A helical protein surface that mixes aromatic rings with charged and amide side chains poses two problems at once: a binder has to cover the rings while leaving the polar groups either partnered or exposed to water. The target here, an RNA polymerase sigma-70 factor from Flavobacteriaceae (possibly a single domain of it), presents such a surface to a 112-residue nanobody. All structures and binding outcomes below come from computation, and none has been measured.

Target sequence: MDTSDAHLLLLSQQDNGLAFRQLYDRHWKRLYLFSLKLLKDETEAKDVVQEVFFTLWSKRKELQIKDTKAYLFATTKYRCLESLRRKRLDTTFLDKAHAFFGENNVEKEIYFKETQNTLAKRIELLPSKTRQIFKMSRYDELTNKEIAYQLNISTKTVEYHITQSIKQLRGAVLVS

Starting nanobody: EVQLVESGGGLVQAGGSLRLSCVASGITGGPLFMAWYRQPPGNERDWVATIFPTLTKYADSVKGRFTVSRDNAKNTLYLQMNSLEPEDTATYYCWDVFNQIWGQGTLVTVSS

This is the structural model for those sequences.
Amino acid sequence: MDTSDAHLLLLSQQDNGLAFRQLYDRHWKRLYLFSLKLLKDETEAKDVVQEVFFTLWSKRKELQIKDTKAYLFATTKYRCLESLRRKRLDTTFLDKAHAFFGENNVEKEIYFKETQNTLAKRIELLPSKTRQIFKMSRYDELTNKEIAYQLNISTKTVEYHITQSIKQLRGAVLVS
Amino acid sequence: EVQLVESGGGLVQAGGSLRLSCVASGITGGPLFMAWYRQPPGNERDWVATIFPTLTKYADSVKGRFTVSRDNAKNTLYLQMNSLEPEDTATYYCWDVFNQIWGQGTLVTVSS
């Protein structure tokens, strides 16, 4: 497990799929958490990370990568911003996302907090009501209106809990 | 030991449908990064579809007609082929990207 990212990538360029598996296993969680913080959508974050690695494998012999970790984060960031642009068509939203990731601090904090809880554990640490609403939104794919109806609460209350869930998931990465 | 076994090939009329299966064994954590390829008679192997873990990609020639899916409980990859054309005649192989292993293939023949 001490093989460098550069060496794993070199082996991958020689069609060594097991080396690529190691590279994927080493980085996918951090890229996912990074994408989740920006996109605030688990399905989209998973798609971005899967696309990043699919592209890396597909073009492994064409790409000249000097810093594997920097490449992975830059490519992930780019795909997240493109996803946000397609959803919003609003440059103000993209400006906020760019400002959020304009400093490299979040990426460094994610890597230095490698020993933190998995995403599943972080979700279980959410307050009970917030966790329930987060799971209904993300796993059951219910709209805020549907959640409000089922739980007999206002849609503003649902929005509050979803916002708090994302804030706490991002805050755990930034604080610890 | 990693093994991939395809099945479900056969003779089908143009416009028909066929479902191929690829059963994977010996893969720690299950098959994650899988693909379907095909080799038409006398030609090179062509990419058909990829699934990773839920991301799907298709060759232009099969988009809208073919669907790749998986059953994690059975470690099985599927290729549903609809609206088959004689040009789809080939030996179909599943491929595990991480383990770099091919199945033995299953022959699909589409008659006009």

Numbering is sequential along each chain and follows no antibody scheme. The site includes the target's aromatic Phe20, Tyr24, Phe53, Phe54 and Trp57, alongside its polar Arg21, Gln50, Glu51 and Arg60. Each candidate is made from the parent, the best design so far, and compared with it.

## Candidate 1: L32P+F33G+T54R+L55S

In the binder's CDR1, Leu32 grazes target Arg21, and Phe33 lies against target Phe20, Phe54 and Trp57. In CDR2, Thr54 and Leu55 hydrogen-bond to target Gln50, with Leu55 also covering Glu51 and Phe54. The predicted effect on binding is strongly detrimental. No reliable pose emerges. Lost hydrophobic surface is a plausible cause, but no single mutation can be blamed.

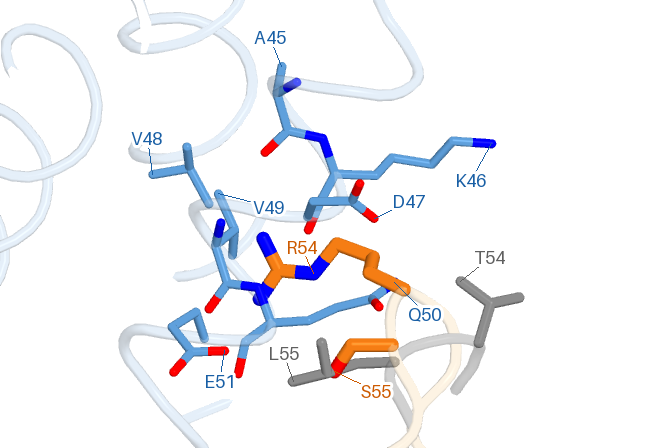
T54R and L55S overlaid on the parent's pose near target Asp47, Gln50 and Glu51, with old side chains gray, new ones orange and target residues blue. Dashes in these pictures mark polar contacts in a single prediction; the text counts only contacts that most of the models share.

## Candidate 2: T54S

The binder's Thr54 hydrogen-bonds to target Gln50. T54S is likely, relative to the parent, detrimental to binding. Serine keeps the hydroxyl and loses only a methyl group, yet the complex cannot be placed with confidence, so there are no contacts to explain the result.

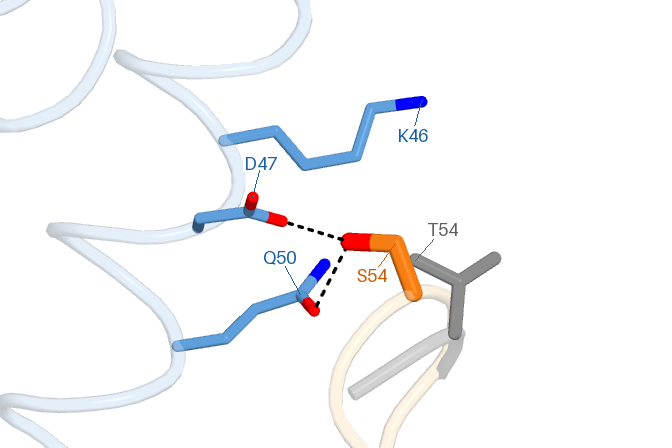
T54S with target Lys46, Asp47 and Gln50.

## Candidate 3: Q100K

Gln100, in the binder's CDR3, rests against target Gly17. Relative to the parent, Q100K is predicted to strongly disfavor complex formation. With no dependable pose, it is unclear why this parent fails to accommodate the longer, positively charged side chain.

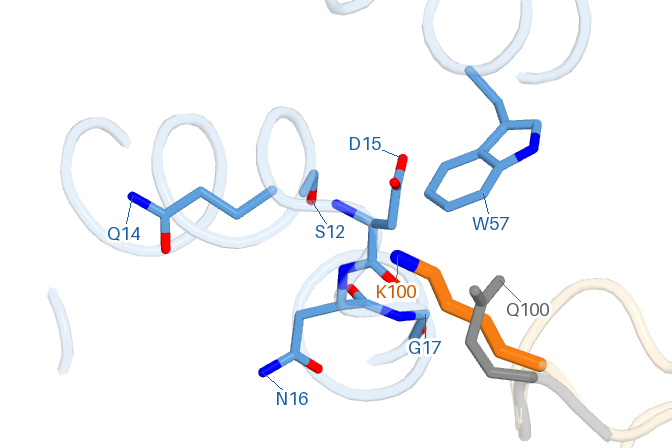
Q100K overlaid on the parent's pose near target Asp15, Gly17 and Trp57.

## Candidate 4: T54Y

This mutation puts a large ring in place of binder Thr54, a hydrogen-bond partner of target Gln50. Its computed effect on binding is severely detrimental. The pose is uncertain. Tyrosine may be too bulky here, although size cannot account for the setback with serine.

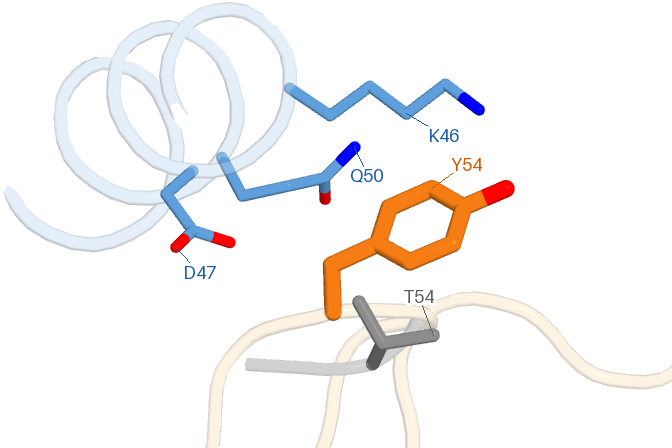
T54Y with target Lys46, Asp47 and Gln50.

## Candidate 5: F33H+F52N+T54V+F98Y

Binder Phe33 covers target Phe20, Phe54 and Trp57, while Phe52 covers Tyr24, Gln50 and Phe53, and Thr54 bonds to Gln50. Binder Phe98 contacts target Phe20, Arg21 and Tyr24 and pairs backbones with Leu18. The combination is expected to be highly detrimental to binding. No convincing complex forms. Making the phenylalanine positions more polar probably suits the aromatic surface poorly, and valine also removes a hydroxyl.

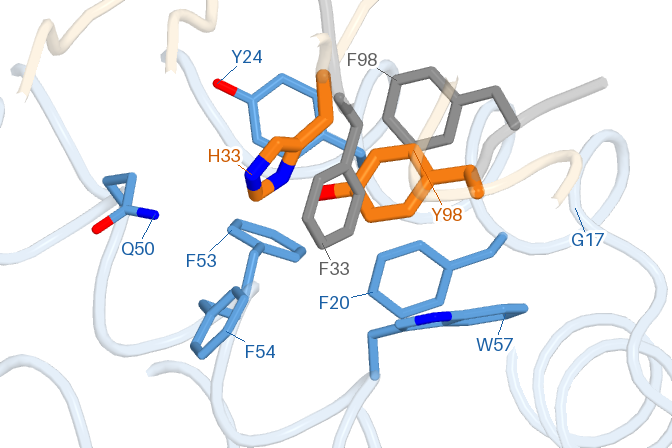
F98Y and F33H with target Phe20, Tyr24, Phe54 and Trp57.

## Candidate 6: G30Y+P53E+T54S+Q100K

Binder Gly30, in CDR1, has no stable contact. Pro53 and Thr54 meet target Gln50, and Gln100 meets target Gly17. Together the mutations are predicted to favor complex formation, and this candidate becomes the parent.

Tyr30 makes a backbone hydrogen bond with target Arg21, Glu53 hydrogen-bonds to target Tyr24, Ser54 adds a backbone bond to target Gln50, and Lys100 forms a salt bridge with target Asp15. Binder Leu32 now packs against Arg21, and Phe98 gains Trp57 while losing its bond to Leu18. Binder Thr50 leaves target Phe54.

The added polar pairings may explain the gain, but none is isolated. T54S and Q100K each did harm alone, so their effects appear to depend on context.

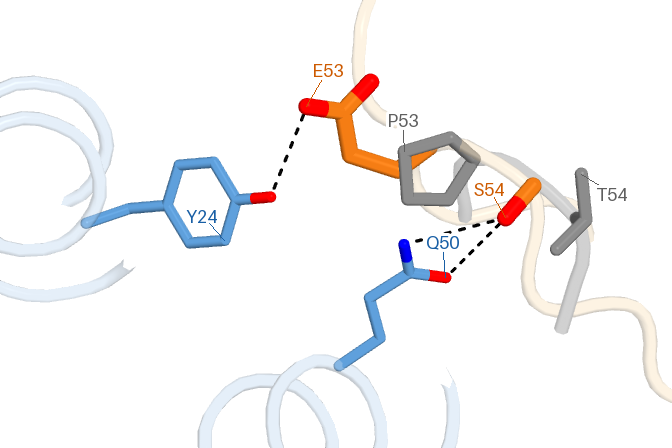
P53E and T54S with target Tyr24 and Gln50.

## Candidate 7: V97E

Val97, in the binder's CDR3, leans on target Trp57. The modelled effect of V97E on binding is favorable, and it is carried forward. Glu97 keeps the packing and adds a hydrogen bond, presumably to the indole NH. That seems to outweigh changes elsewhere: binder Glu53 stops packing on target Tyr24, and Lys100 loses its Asp15 salt bridge and sits near the like charge of target Arg60.

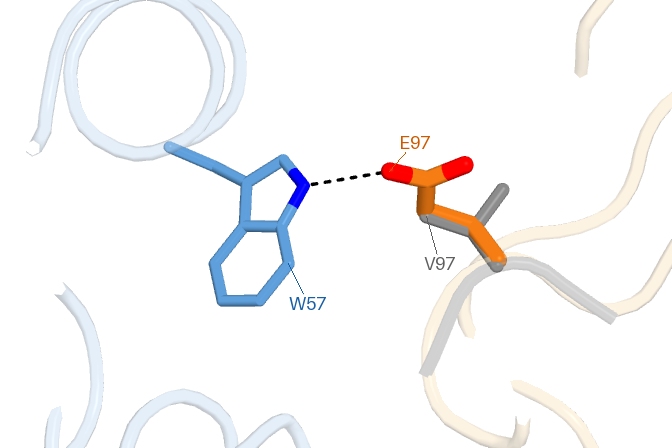
V97E with target Trp57.

## Candidate 8: E53T

Binder Glu53, in CDR2, lies against target Gln50. E53T is likely detrimental to binding, and the parent stays. Thr53 packs against target Tyr24 and Gln50 and hydrogen-bonds to the latter, so the contacts look richer and do not explain the loss.

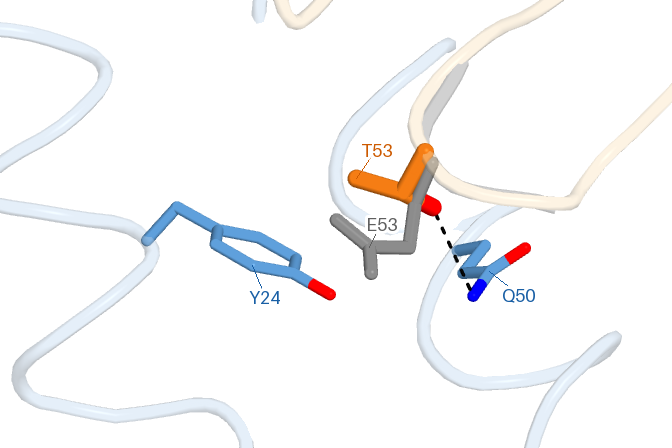
E53T with target Tyr24 and Gln50.

## Candidate 9: Y30D

Binder Tyr30 has a backbone hydrogen bond with target Arg21. In the prediction, Y30D disfavors complex formation. Asp30 retains the bond but forms no salt bridge with the arginine. The tyrosine side chain probably contributes something that a nearby negative charge cannot replace.

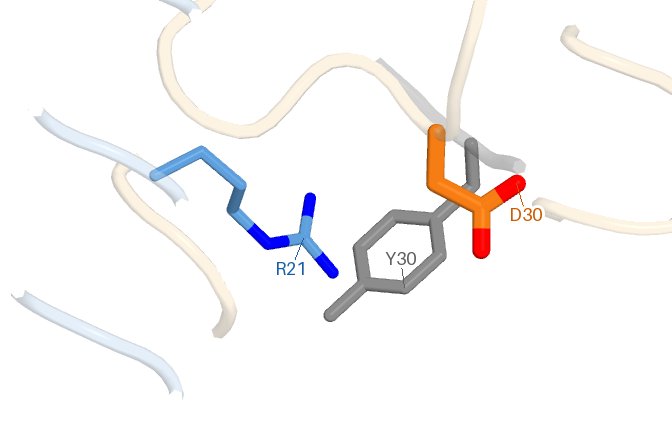
Y30D with target Arg21.

## Candidate 10: E53Y

Here a ring replaces binder Glu53, which contacts target Gln50. The predicted effect on binding is neutral, and Glu53 is retained. Tyr53 packs against target Tyr24 and Gln50, and binder Lys100 touches target Asp15. These gains may be offset as binder Tyr30 loses its bond to Arg21, Leu32 leaves Tyr24, and Phe98 leaves Trp57.

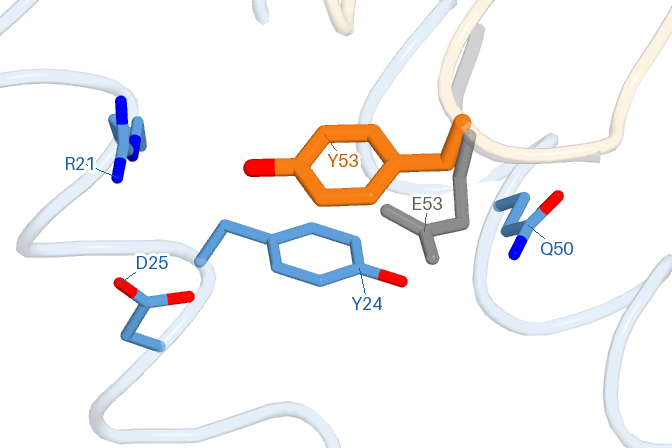
E53Y with target Arg21, Tyr24, Asp25 and Gln50.

## Candidate 11: F52S+S54F+L55F+E97M

Binder Phe52 sits among target Phe20, Tyr24, Gln50 and Phe53. Ser54 and Leu55 bond to target Gln50, Leu55 also covers Glu51 and Phe54, and Glu97 bonds to target Trp57. This set is likely very detrimental to binding. No trustworthy pose results. Removing a central ring, crowding CDR2 and giving up side-chain hydrogen bonds could each contribute.

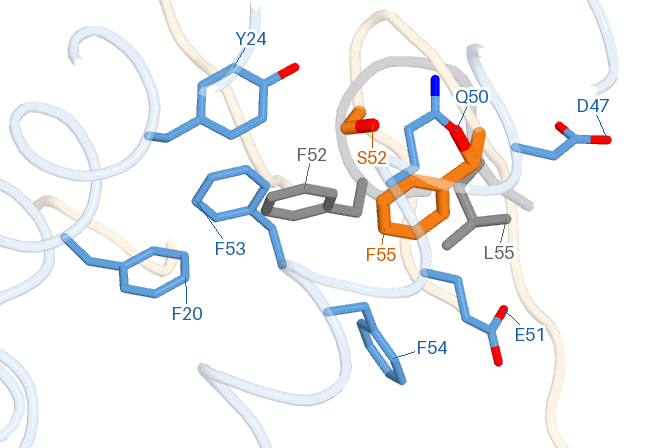
L55F and F52S with target Phe20, Tyr24, Gln50, Phe53 and Phe54.

## Candidate 12: F33I+L55G+K57L+E97K

Binder Phe33, Leu55 and Lys57 all touch target Phe54, and Lys57 forms a salt bridge with target Glu51. Binder Phe33 and Glu97 contact target Trp57. The model suggests that these mutations heavily disfavor complex formation, and it finds no secure pose. Thinner packing, the lost salt bridge and the charge reversal are all possible causes.

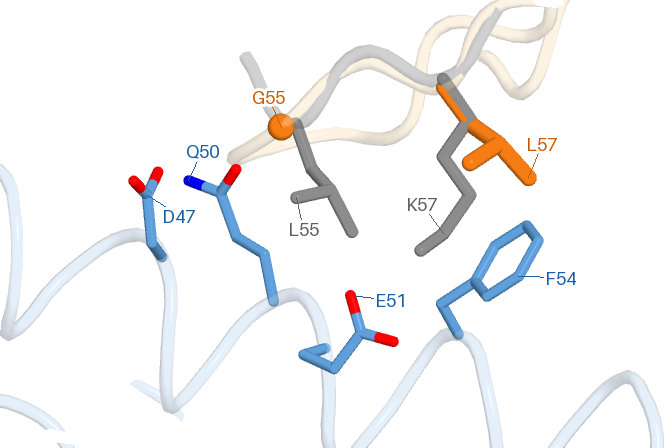
L55G and K57L overlaid on the parent's pose near target Gln50, Glu51 and Phe54.

## Candidate 13: Y30F

This mutation removes only the hydroxyl of binder Tyr30, the residue bonded to target Arg21. Its expected effect on binding is detrimental. Phe30 merely brushes Arg21, and the hydrogen bond disappears. Taken with the aspartate result, this suggests that neither a ring nor a polar group is enough alone.

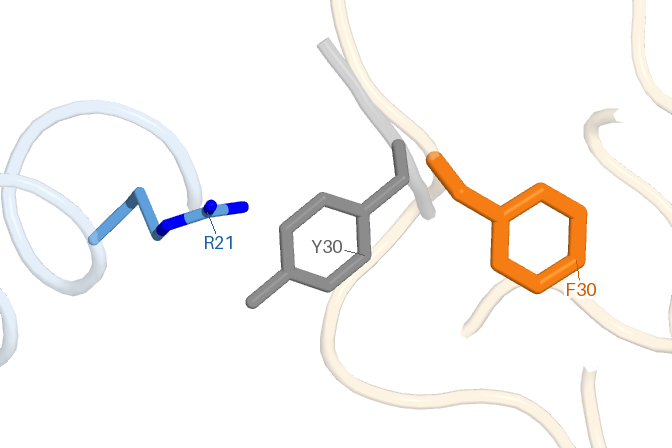
Y30F with target Arg21.

## Candidate 14: L32E

Binder Leu32 packs against target Arg21 and Tyr24. L32E is predicted to be sharply detrimental to binding. Glu32 makes no lasting contact, and binder Tyr30 loses its bond to Arg21. Despite the arginine's charge, this spot seems to call for nonpolar packing, which may also steady CDR1.

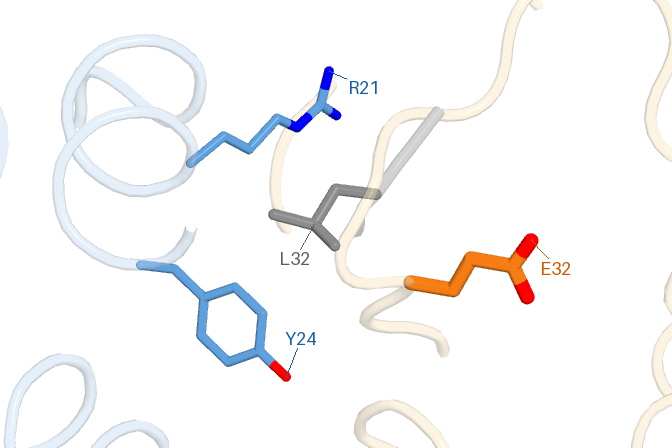
L32E with target Arg21 and Tyr24.

## Candidate 15: F52I

Binder Phe52 contacts target Phe20, Tyr24, Gln50 and Phe53. F52I seems, by computation, to greatly disfavor complex formation. The pose becomes unreliable. Isoleucine is still hydrophobic, so the ring's size and flat shape probably matter among these aromatic neighbors.

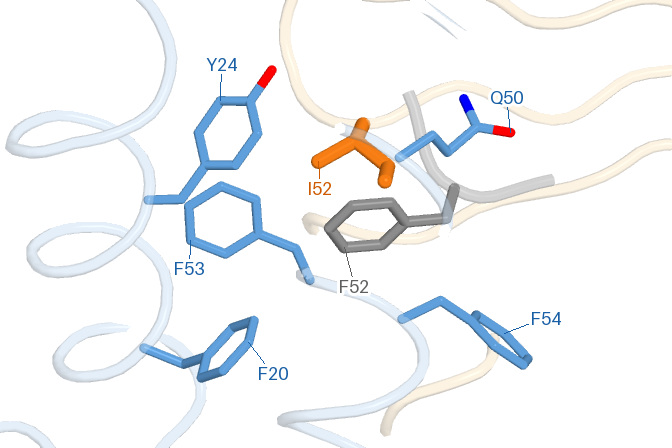
F52I with target Phe20, Tyr24, Gln50, Phe53 and Phe54.

## Candidate 16: F98T

Phe98, in the binder's CDR3, covers target Gly17, Phe20 and Trp57. The modelled effect of F98T on binding is strongly detrimental. Thr98 keeps Gly17 and Trp57 but loses Phe20. Binder Leu55 and Glu97 stop packing on target Phe54 and Trp57, respectively, while Leu32 gains Phe20 and Glu53 gains Tyr24. Threonine is probably too short and polar to fill the space.

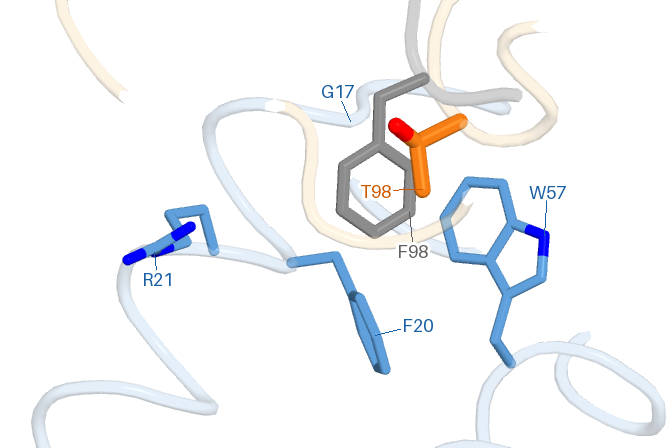
F98T with target Gly17, Phe20, Arg21 and Trp57.

## Candidate 17: F98L

The same binder Phe98, against target Gly17, Phe20 and Trp57, now becomes leucine. F98L is likely beneficial for binding, and this candidate becomes the parent. Leu98 keeps the same partners, so the contacts alone do not explain the gain. It reaches Phe20 where threonine does not, and it may fit more comfortably than a rigid ring.

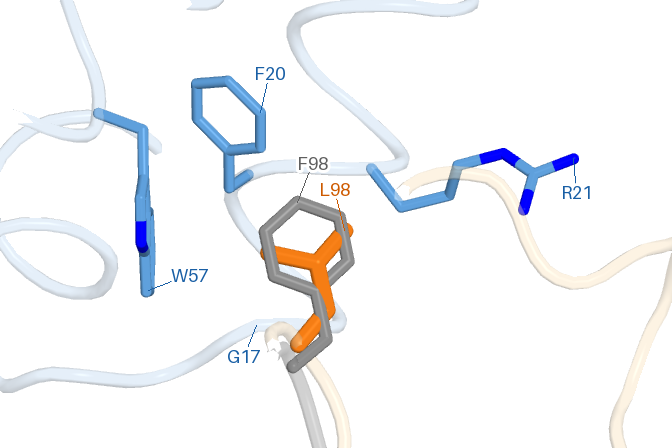
F98L with target Gly17, Phe20, Arg21 and Trp57.

## Candidate 18: T28N+Y30F+L32I+F52E

In CDR1, binder Thr28 skims target Arg21, Tyr30 bonds to and packs against it, and Leu32 contacts both Arg21 and Tyr24. Binder Phe52 touches target Phe20, Tyr24, Gln50, Phe53 and Phe54. These mutations are predicted to disfavor complex formation by a wide margin. No credible pose remains. A carboxylate among the rings is a likely liability, though it is not isolated, and Y30F did harm alone.

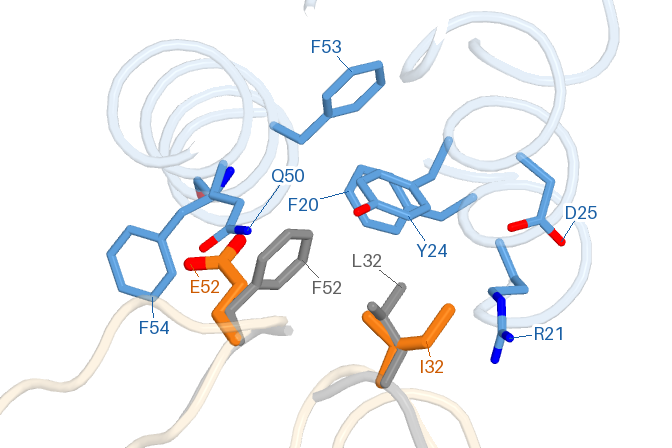
F52E and L32I overlaid on the parent's pose near target Phe20, Arg21, Tyr24 and Phe53.

## What the target asks of a binder

The best design is candidate 17, which carries G30Y+P53E+T54S+V97E+F98L+Q100K. It is predicted to bind far better than the starting nanobody, with a confidently modelled interface.

Final sequence: EVQLVESGGGLVQAGGSLRLSCVASGITGYPLFMAWYRQPPGNERDWVATIFESLTKYADSVKGRFTVSRDNAKNTLYLQMNSLEPEDTATYYCWDELNKIWGQGTLVTVSS

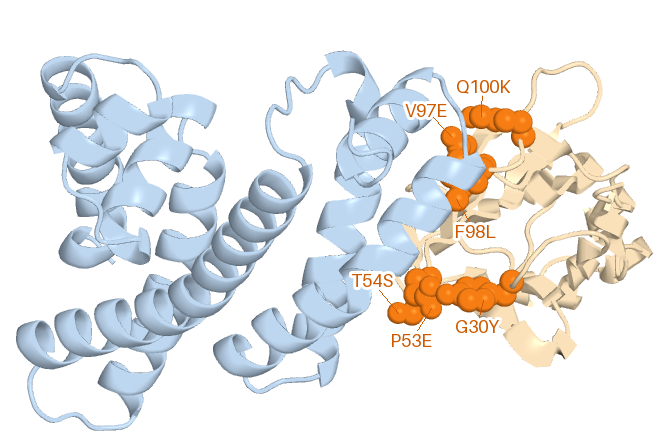
The final complex, with the target pale blue, the binder pale orange and side chains that differ from the start as orange spheres.

The predictions favor a hydrophobic core on the binder: an aromatic Phe52 among the target's rings, Leu32 against target Arg21 and Tyr24, and Leu98 against target Phe20 and Trp57. Binder Phe33 and Leu55 cover target Phe54, and Lys57 pairs with target Glu51. These three were changed only in groups, so their individual importance is less certain.

Around that core, the predictions favor specific polar partners: Tyr30 for target Arg21, Glu97 for target Trp57, and a small hydroxyl side chain at binder position 54 for target Gln50. Binder position 53 takes glutamate or tyrosine about equally, and threonine less well. Binder Lys100 ends up near target Arg60 and has no demonstrated benefit of its own.

They argue against removing the ring at binder position 52, placing an acid at 30 or 32, dropping the hydroxyl at 30, adding bulk at 54, and shrinking 98 to a short polar residue.